Interviewer: The target is liver-type fatty acid-binding protein: MAFNGKYELQSQENLEAFMKAIGFPDDLIQKGKDVKSVTEFVQNGNHFVVTTTSGPRVQRNEFTVGEEAELETMTGEKIKTTVNLVDGKLVANLKGVTSVTEVSGDLLIDVLTLNDIVFKRTSKRI

The starting minibinder is: MSKEEKIKIYSERLQLTEAIIFLLDEFPEFFAFADDDPELEKEYEKRLSKFEKIRKILRKIIKELKQ

Here is the predicted structure of the unmutated complex.
Amino acid sequence: MAFNGKYELQSQENLEAFMKAIGFPDDLIQKGKDVKSVTEFVQNGNHFVVTTTSGPRVQRNEFTVGEEAELETMTGEKIKTTVNLVDGKLVANLKGVTSVTEVSGDLLIDVLTLNDIVFKRTSKRI
Amino acid sequence: MSKEEKIKIYSERLQLTEAIIFLLDEFPEFFAFADDDPELEKEYEKRLSKFEKIRKILRKIIKELKQ
């Protein structure tokens, strides 16, 4: 199961540009660069349980590839989406944000796109 | 500008606003620092509240145009 494991957030690319575009001041942007987060994937075939822990906050979502799922945000908002597996990558559209997630060796790579702004997160298997 | 053109423009703005709220709400890069510093929590909530107000206004405008 290619995605199985725990991954610790290591780096982000274009975070600053992304945060500036939506109006964040520089001190918040710098704090965002230093956040600690662990994401766990439990994959059984096409079924996924993904748990992200950031300090006291825990987010758990469950989906099956190709089937519409109802995902829950940190504030309890419900989002209906279908996560697809395309060339070994998880692809979803979440409120107009395109998410492409893949595993490359020990790295979990998550690329988020909103219009022309691309934000990339890289996490390492722990 | 026609009614249909206004609906298209406001709907595009609404879609962008929805995406921004989603990002603020889902990714620790945007919110996790708030737990450690009350002033940073206040700034985060200010940004989120601003976009939630914009979303509410856009939803109302689009609803009235479609009546």

Designer: All structures and outcomes here come from computation, not from experiment.

Interviewer: What does D25H do in the binder's first helix?

Designer: Predicted affinity increases. The aspartate sits near the target's negatively charged E77. Histidine packs against E77 instead and adds backbone hydrogen bonds with target M74 and T75, so relief of charge repulsion probably helps. This candidate becomes the parent, the best design so far, on which further swaps are made.

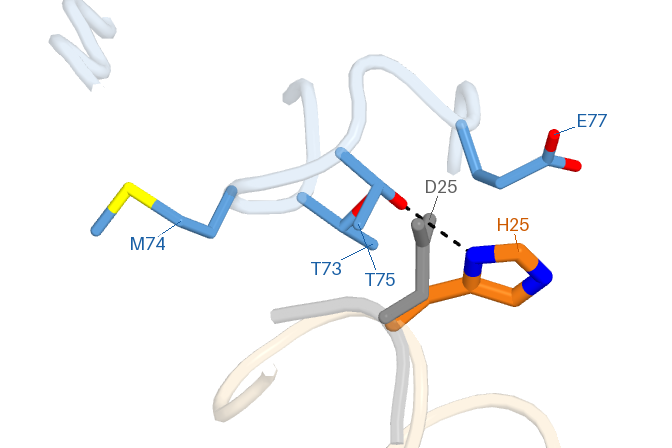
D25H beside target T73, M74, T75 and E77, with the old side chain gray, the new one orange and target residues blue. Here and below, any dashes link polar atoms that lie close in one sampled model; only those that persist from model to model count as bonds in the text.

Interviewer: And H25E/F33Y, which also changes the binder's loop?

Designer: It scores far below the parent. Glutamate brings negative charge back beside target E77 and loses histidine's hydrogen bonds, while residue 33 moves from target G32 and V35 to P56. Repulsion is a plausible cause, though either swap could contribute.

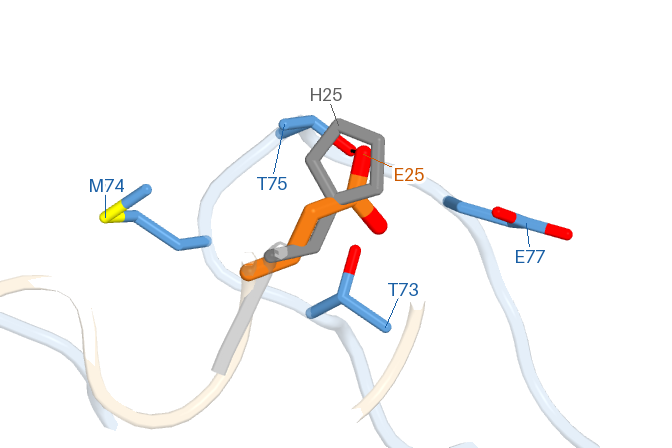
H25E beside target T73, M74, T75 and E77.

Interviewer: What about I20K in the first helix?

Designer: Predicted affinity increases, and K20 is kept. Isoleucine rests against target I22, whereas lysine hydrogen-bonds to that residue's backbone and touches target F24. A long carbon chain with a polar tip seems to suit this spot.

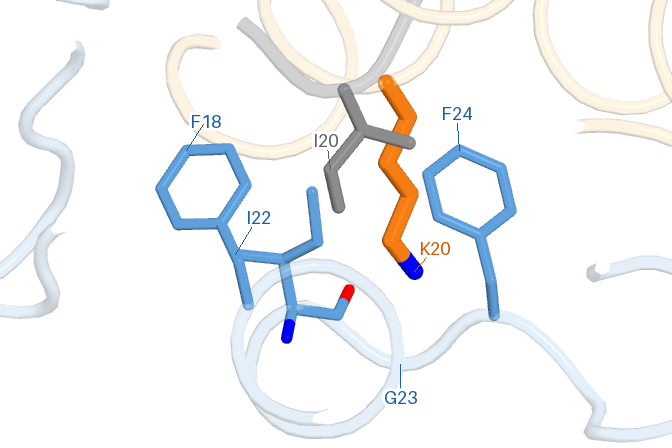
I20K near target F18, I22, G23 and F24.

Interviewer: How does P28A/F31A in the loop fare?

Designer: It scores level with the parent, which stays. The alanines give up most of the packing against target R57, M74, T75, M19, F24 and L28. New contacts elsewhere, including binder F27 against target F24, may compensate.

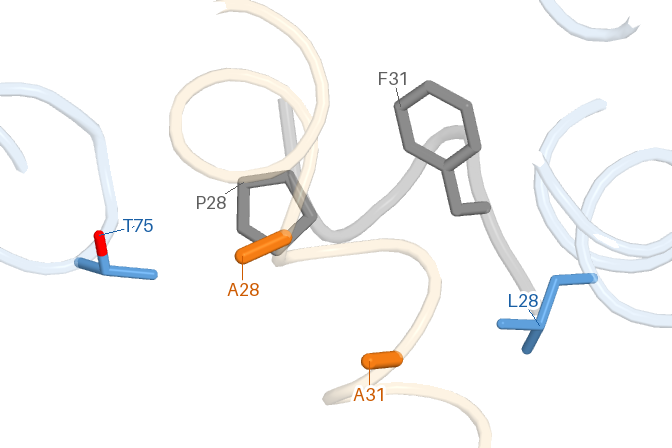
P28A/F31A near target L28 and T75, with the old binder overlaid on the new pose.

Interviewer: And A19G/E26R in the first helix?

Designer: Predicted affinity decreases sharply. Glycine trades packing on target L114 for a backbone hydrogen bond with K95. Arginine loses glutamate's hydrogen bonds to target Q59 and M74, forming a salt bridge with D110 but approaching positively charged R121. The binder also shifts, and neither swap can be blamed alone.

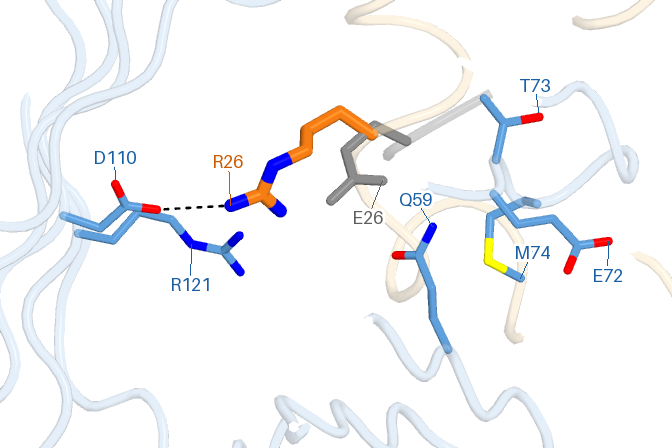
E26R among target Q59, M74, D110 and R121.

Interviewer: What happens with Q15R, earlier in that helix?

Designer: Predicted affinity is essentially unchanged, so Q15 stays. A hydrogen bond to the backbone of target K95 gives way to one with N115, apparently an even trade.

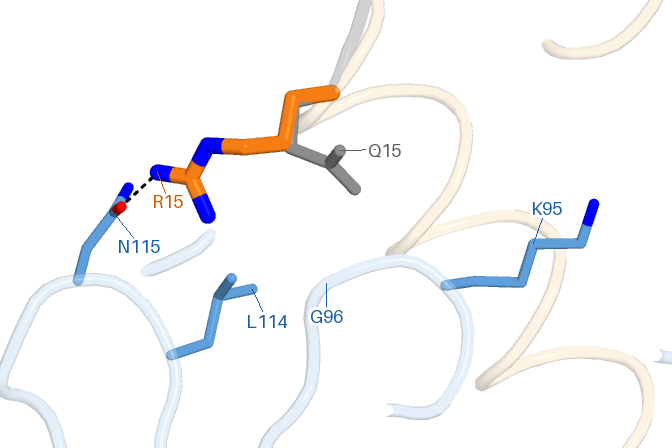
Q15R near target K95, G96, L114 and N115.

Interviewer: And F22I in the same helix?

Designer: This candidate scores far below the parent. Isoleucine still meets target I79, L94 and K95, but no longer T73 and V97. The broad aromatic ring probably fills this largely hydrophobic site better than a short, branched chain.

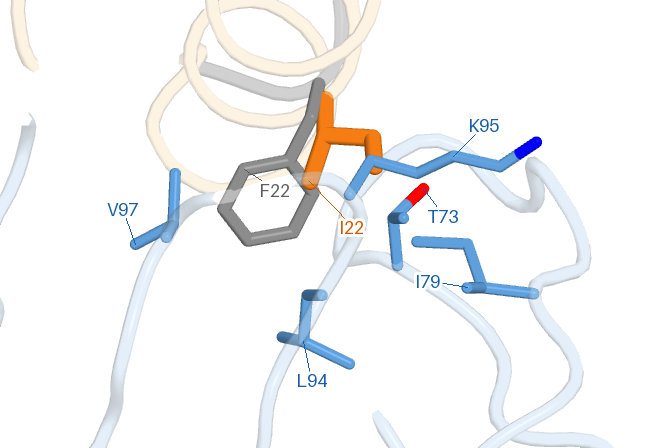
F22I among target T73, I79, L94, K95 and V97.

Interviewer: What does Y44M do in the second helix?

Designer: Predicted affinity decreases greatly. Tyrosine only grazes target L28 and T75, while methionine packs against target F24 and L28. Binder L23 and F51 both lose contact with target F24, so methionine may disturb its neighbors, but the contacts don't clearly explain so large a drop.

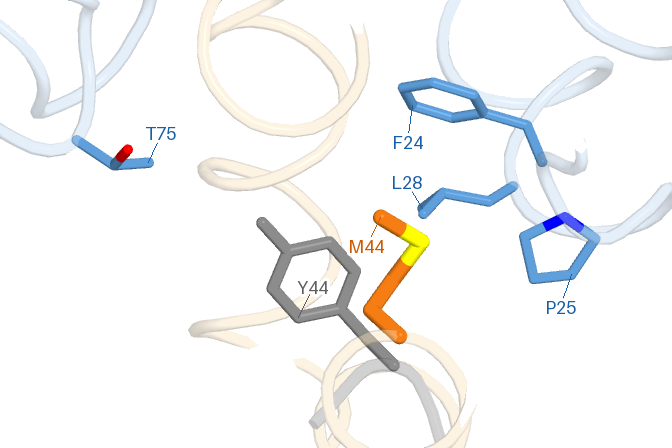
Y44M near target F24, P25, L28 and T75.

Interviewer: And E29D/Y44N, in the loop and second helix?

Designer: It scores below the parent. Aspartate keeps the hydrogen bond to target S54 and adds packing there and on V35, while asparagine makes no lasting contact. Both replacements of Y44 accompany a loss, hinting that its ring supports the binder's shape, though E29D could matter here too.

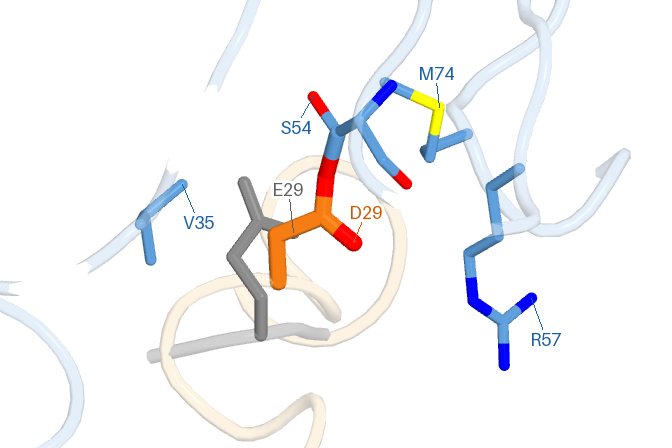
E29D near target V35, S54, R57 and M74.

Interviewer: How about L24F in the first helix?

Designer: Predicted affinity holds steady, and the parent stays. Like leucine, the new ring touches the target's F24. It also reaches target L28, without evident benefit.

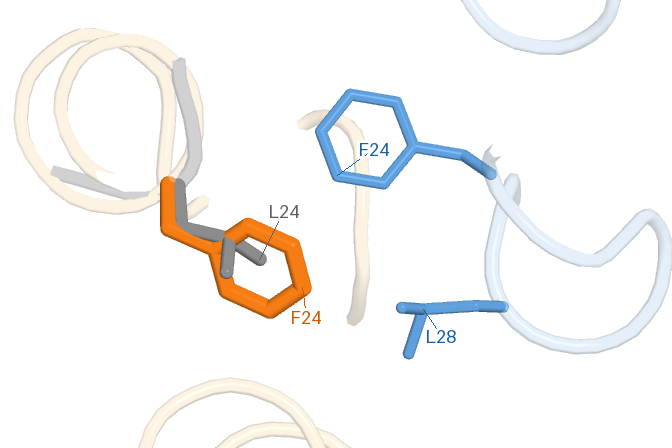
Binder swap L24F beside target F24 and L28.

Interviewer: And A19I, also in the first helix?

Designer: It scores far below the parent. Alanine sits against target L114, but with isoleucine the binder cannot be placed reliably, so the new contacts are unknown. There may be too little room for a branched side chain.

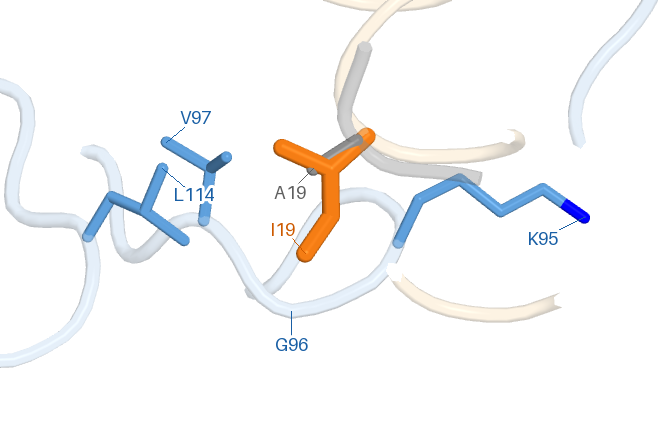
A19I near target K95, G96, V97 and L114.

Interviewer: What comes of E26Q/A32F, in the first helix and loop?

Designer: Predicted affinity increases, and both swaps carry forward. Glutamine keeps the hydrogen bonds to target Q59 and the M74 backbone without carrying a charge. Residue 32, previously without stable contact, now brushes target Q30 and R57. A neutral amide may be easier to bury, but the pair shares the credit.

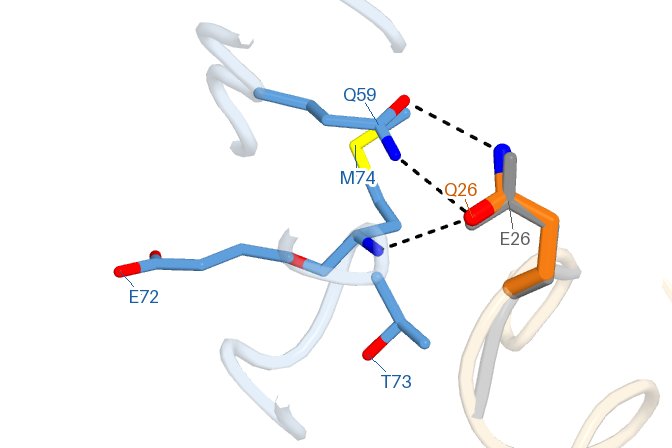
E26Q beside target Q59, E72, T73 and M74.

Interviewer: And H25S/F51V, one swap in each helix?

Designer: That scores below the parent. Serine loses histidine's packing on target T73 and E77 and its hydrogen bonds with T75. Valine no longer reaches target F24. Either side chain may simply be too short.

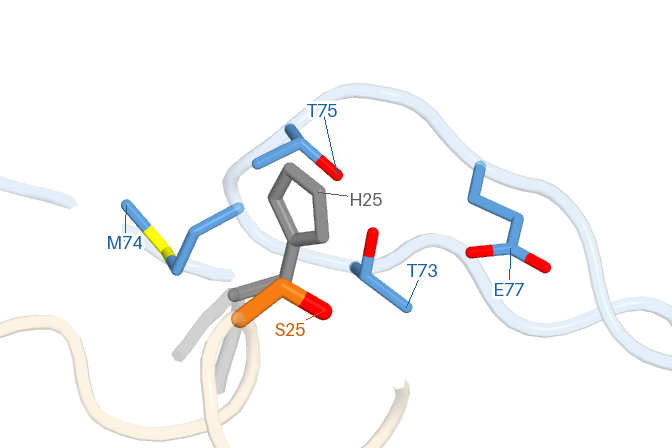
H25S beside target T73, M74, T75 and E77.

Interviewer: What about E43R/R47K in the second helix?

Designer: Predicted affinity hardly moves, so neither is kept. Residue 43 goes from grazing target L28 to a salt bridge with D27, while residue 47 loses its packing on target L28 and only skims P25. Gain and loss may cancel.

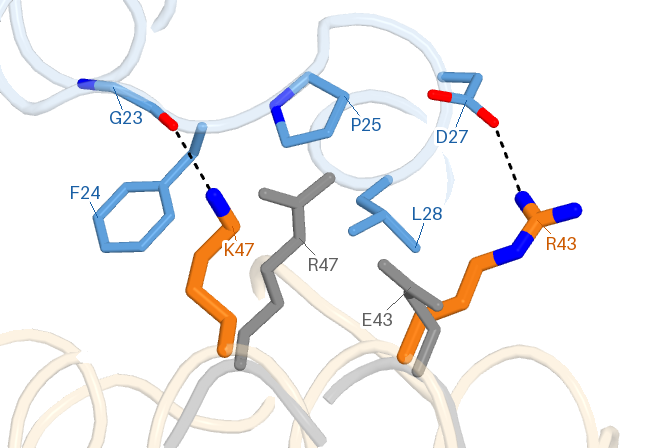
E43R/R47K near target P25, D27 and L28.

Interviewer: And F27V/D36N in the loop?

Designer: Predicted affinity decreases. Phenylalanine lies against target L112, F119 and R121, whereas valine meets M19 and the binder shifts. Residue 36 has no stable contact either way, making the lost ring the likelier, though unproven, cause.

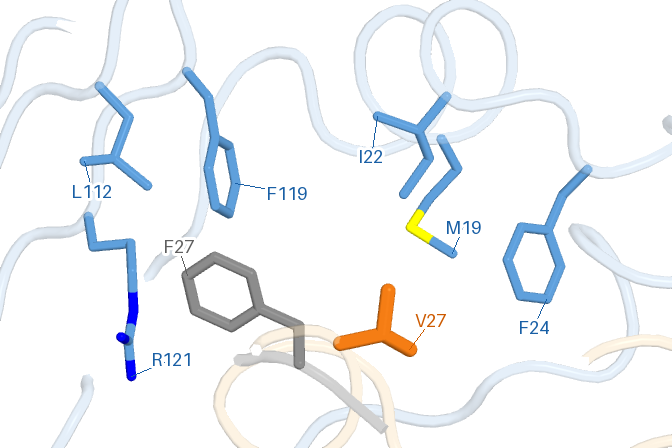
F27V among target M19, L112, F119 and R121.

Interviewer: How does F22Y fare in the first helix?

Designer: It scores about even with the parent, so F22 remains. Tyrosine preserves the contacts with target T73, I79, L94, K95 and V97, supporting the idea that the ring is what matters.

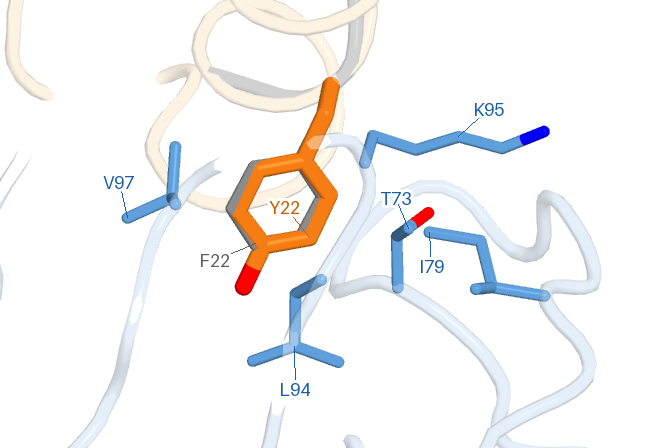
F22Y among target T73, I79, L94, K95 and V97.

Interviewer: And F22Q/L40Y, spanning both helices?

Designer: Predicted affinity decreases steeply. Of the ring's target partners, glutamine keeps only L94. Residue 40 leaves target Q30 to pack on L28 and K31 and hydrogen-bond to the backbone of L28 and G32. The binder shifts, and its H25 loses backbone pairing with target M74 and T75. The result fits a need for an aromatic residue 22, although L40Y may contribute.

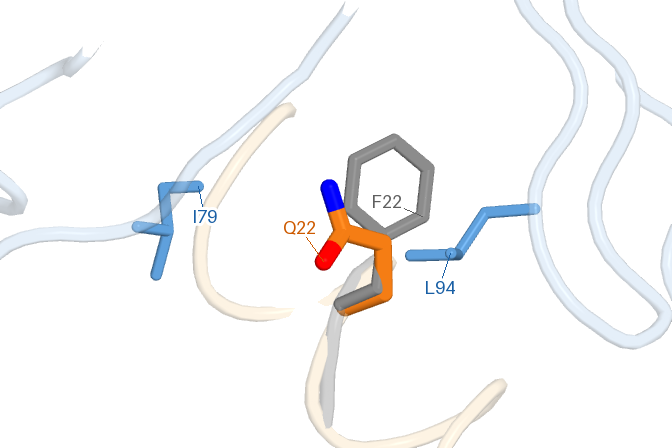
F22Q near target I79 and L94, with the old binder overlaid on the new pose.

Interviewer: What about L24F/E29P, in the first helix and loop?

Designer: It scores above the parent, and both swaps are kept. Binder residue 24 extends its contact from target F24 to I22 and G23. Proline gives up glutamate's packing on target V35 and lightly touches L28. The binder repositions, and its A19 gains a backbone hydrogen bond with target K95. Proline may reshape the loop to suit the ring, but L24F alone is neutral in an earlier parent and E29P is never isolated.

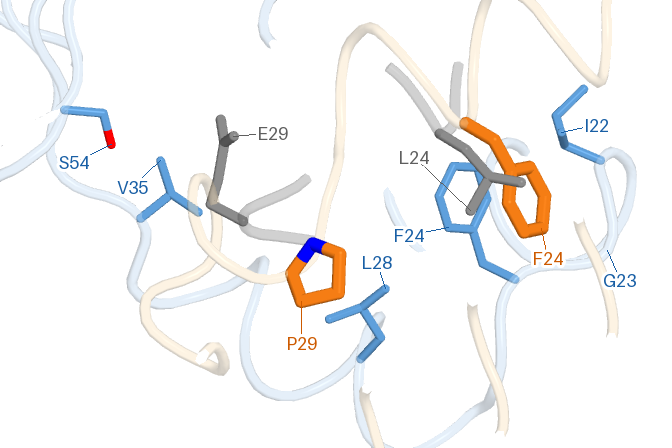
L24F/E29P near target I22, G23, F24, L28 and V35.

Interviewer: Which design is best overall?

Designer: The one carrying I20K/L24F/D25H/E26Q/E29P/A32F, which scores far above the start and has a confidently predicted interface: MSKEEKIKIYSERLQLTEAKIFLFHQFPPFFFFADDDPELEKEYEKRLSKFEKIRKILRKIIKELKQ

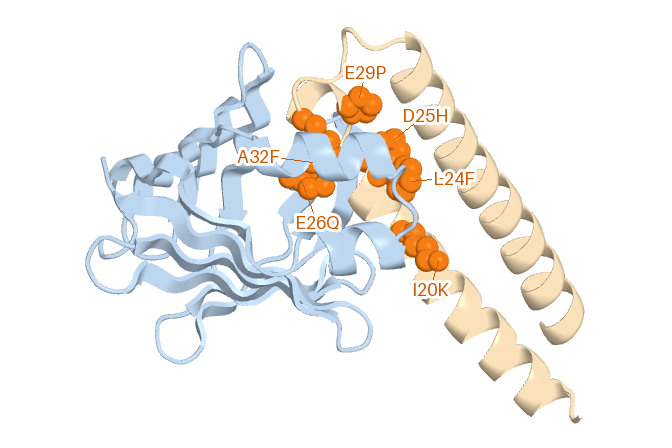
The final complex, with the target pale blue, the binder pale orange and side chains that differ from the start as orange spheres.

Interviewer: What does this target want from a binder?

Designer: The predictions favor an interface carried by the first helix and the following loop. Binder position 22 needs an aromatic ring against target I79, L94 and V97. Histidine suits position 25, beside target T73, T75 and E77. Alanine suits 19, lysine suits 20 near target I22, and glutamine at 26 supplies hydrogen bonds to target Q59 and M74.

In the final model, binder F24 covers target I22 through F24, binder F27 meets target L112 and R121, and binder F32 lies against target L28 and V35, in a loop containing proline at 29. The benefits at 24, 26, 29 and 32 are seen only in paired swaps.

Tyrosine is worth retaining at binder position 44 despite its sparse contacts. The predictions argue against bulk at 19, a nonaromatic residue at 22, negative charge at 25 and, less certainly, a small side chain at 27.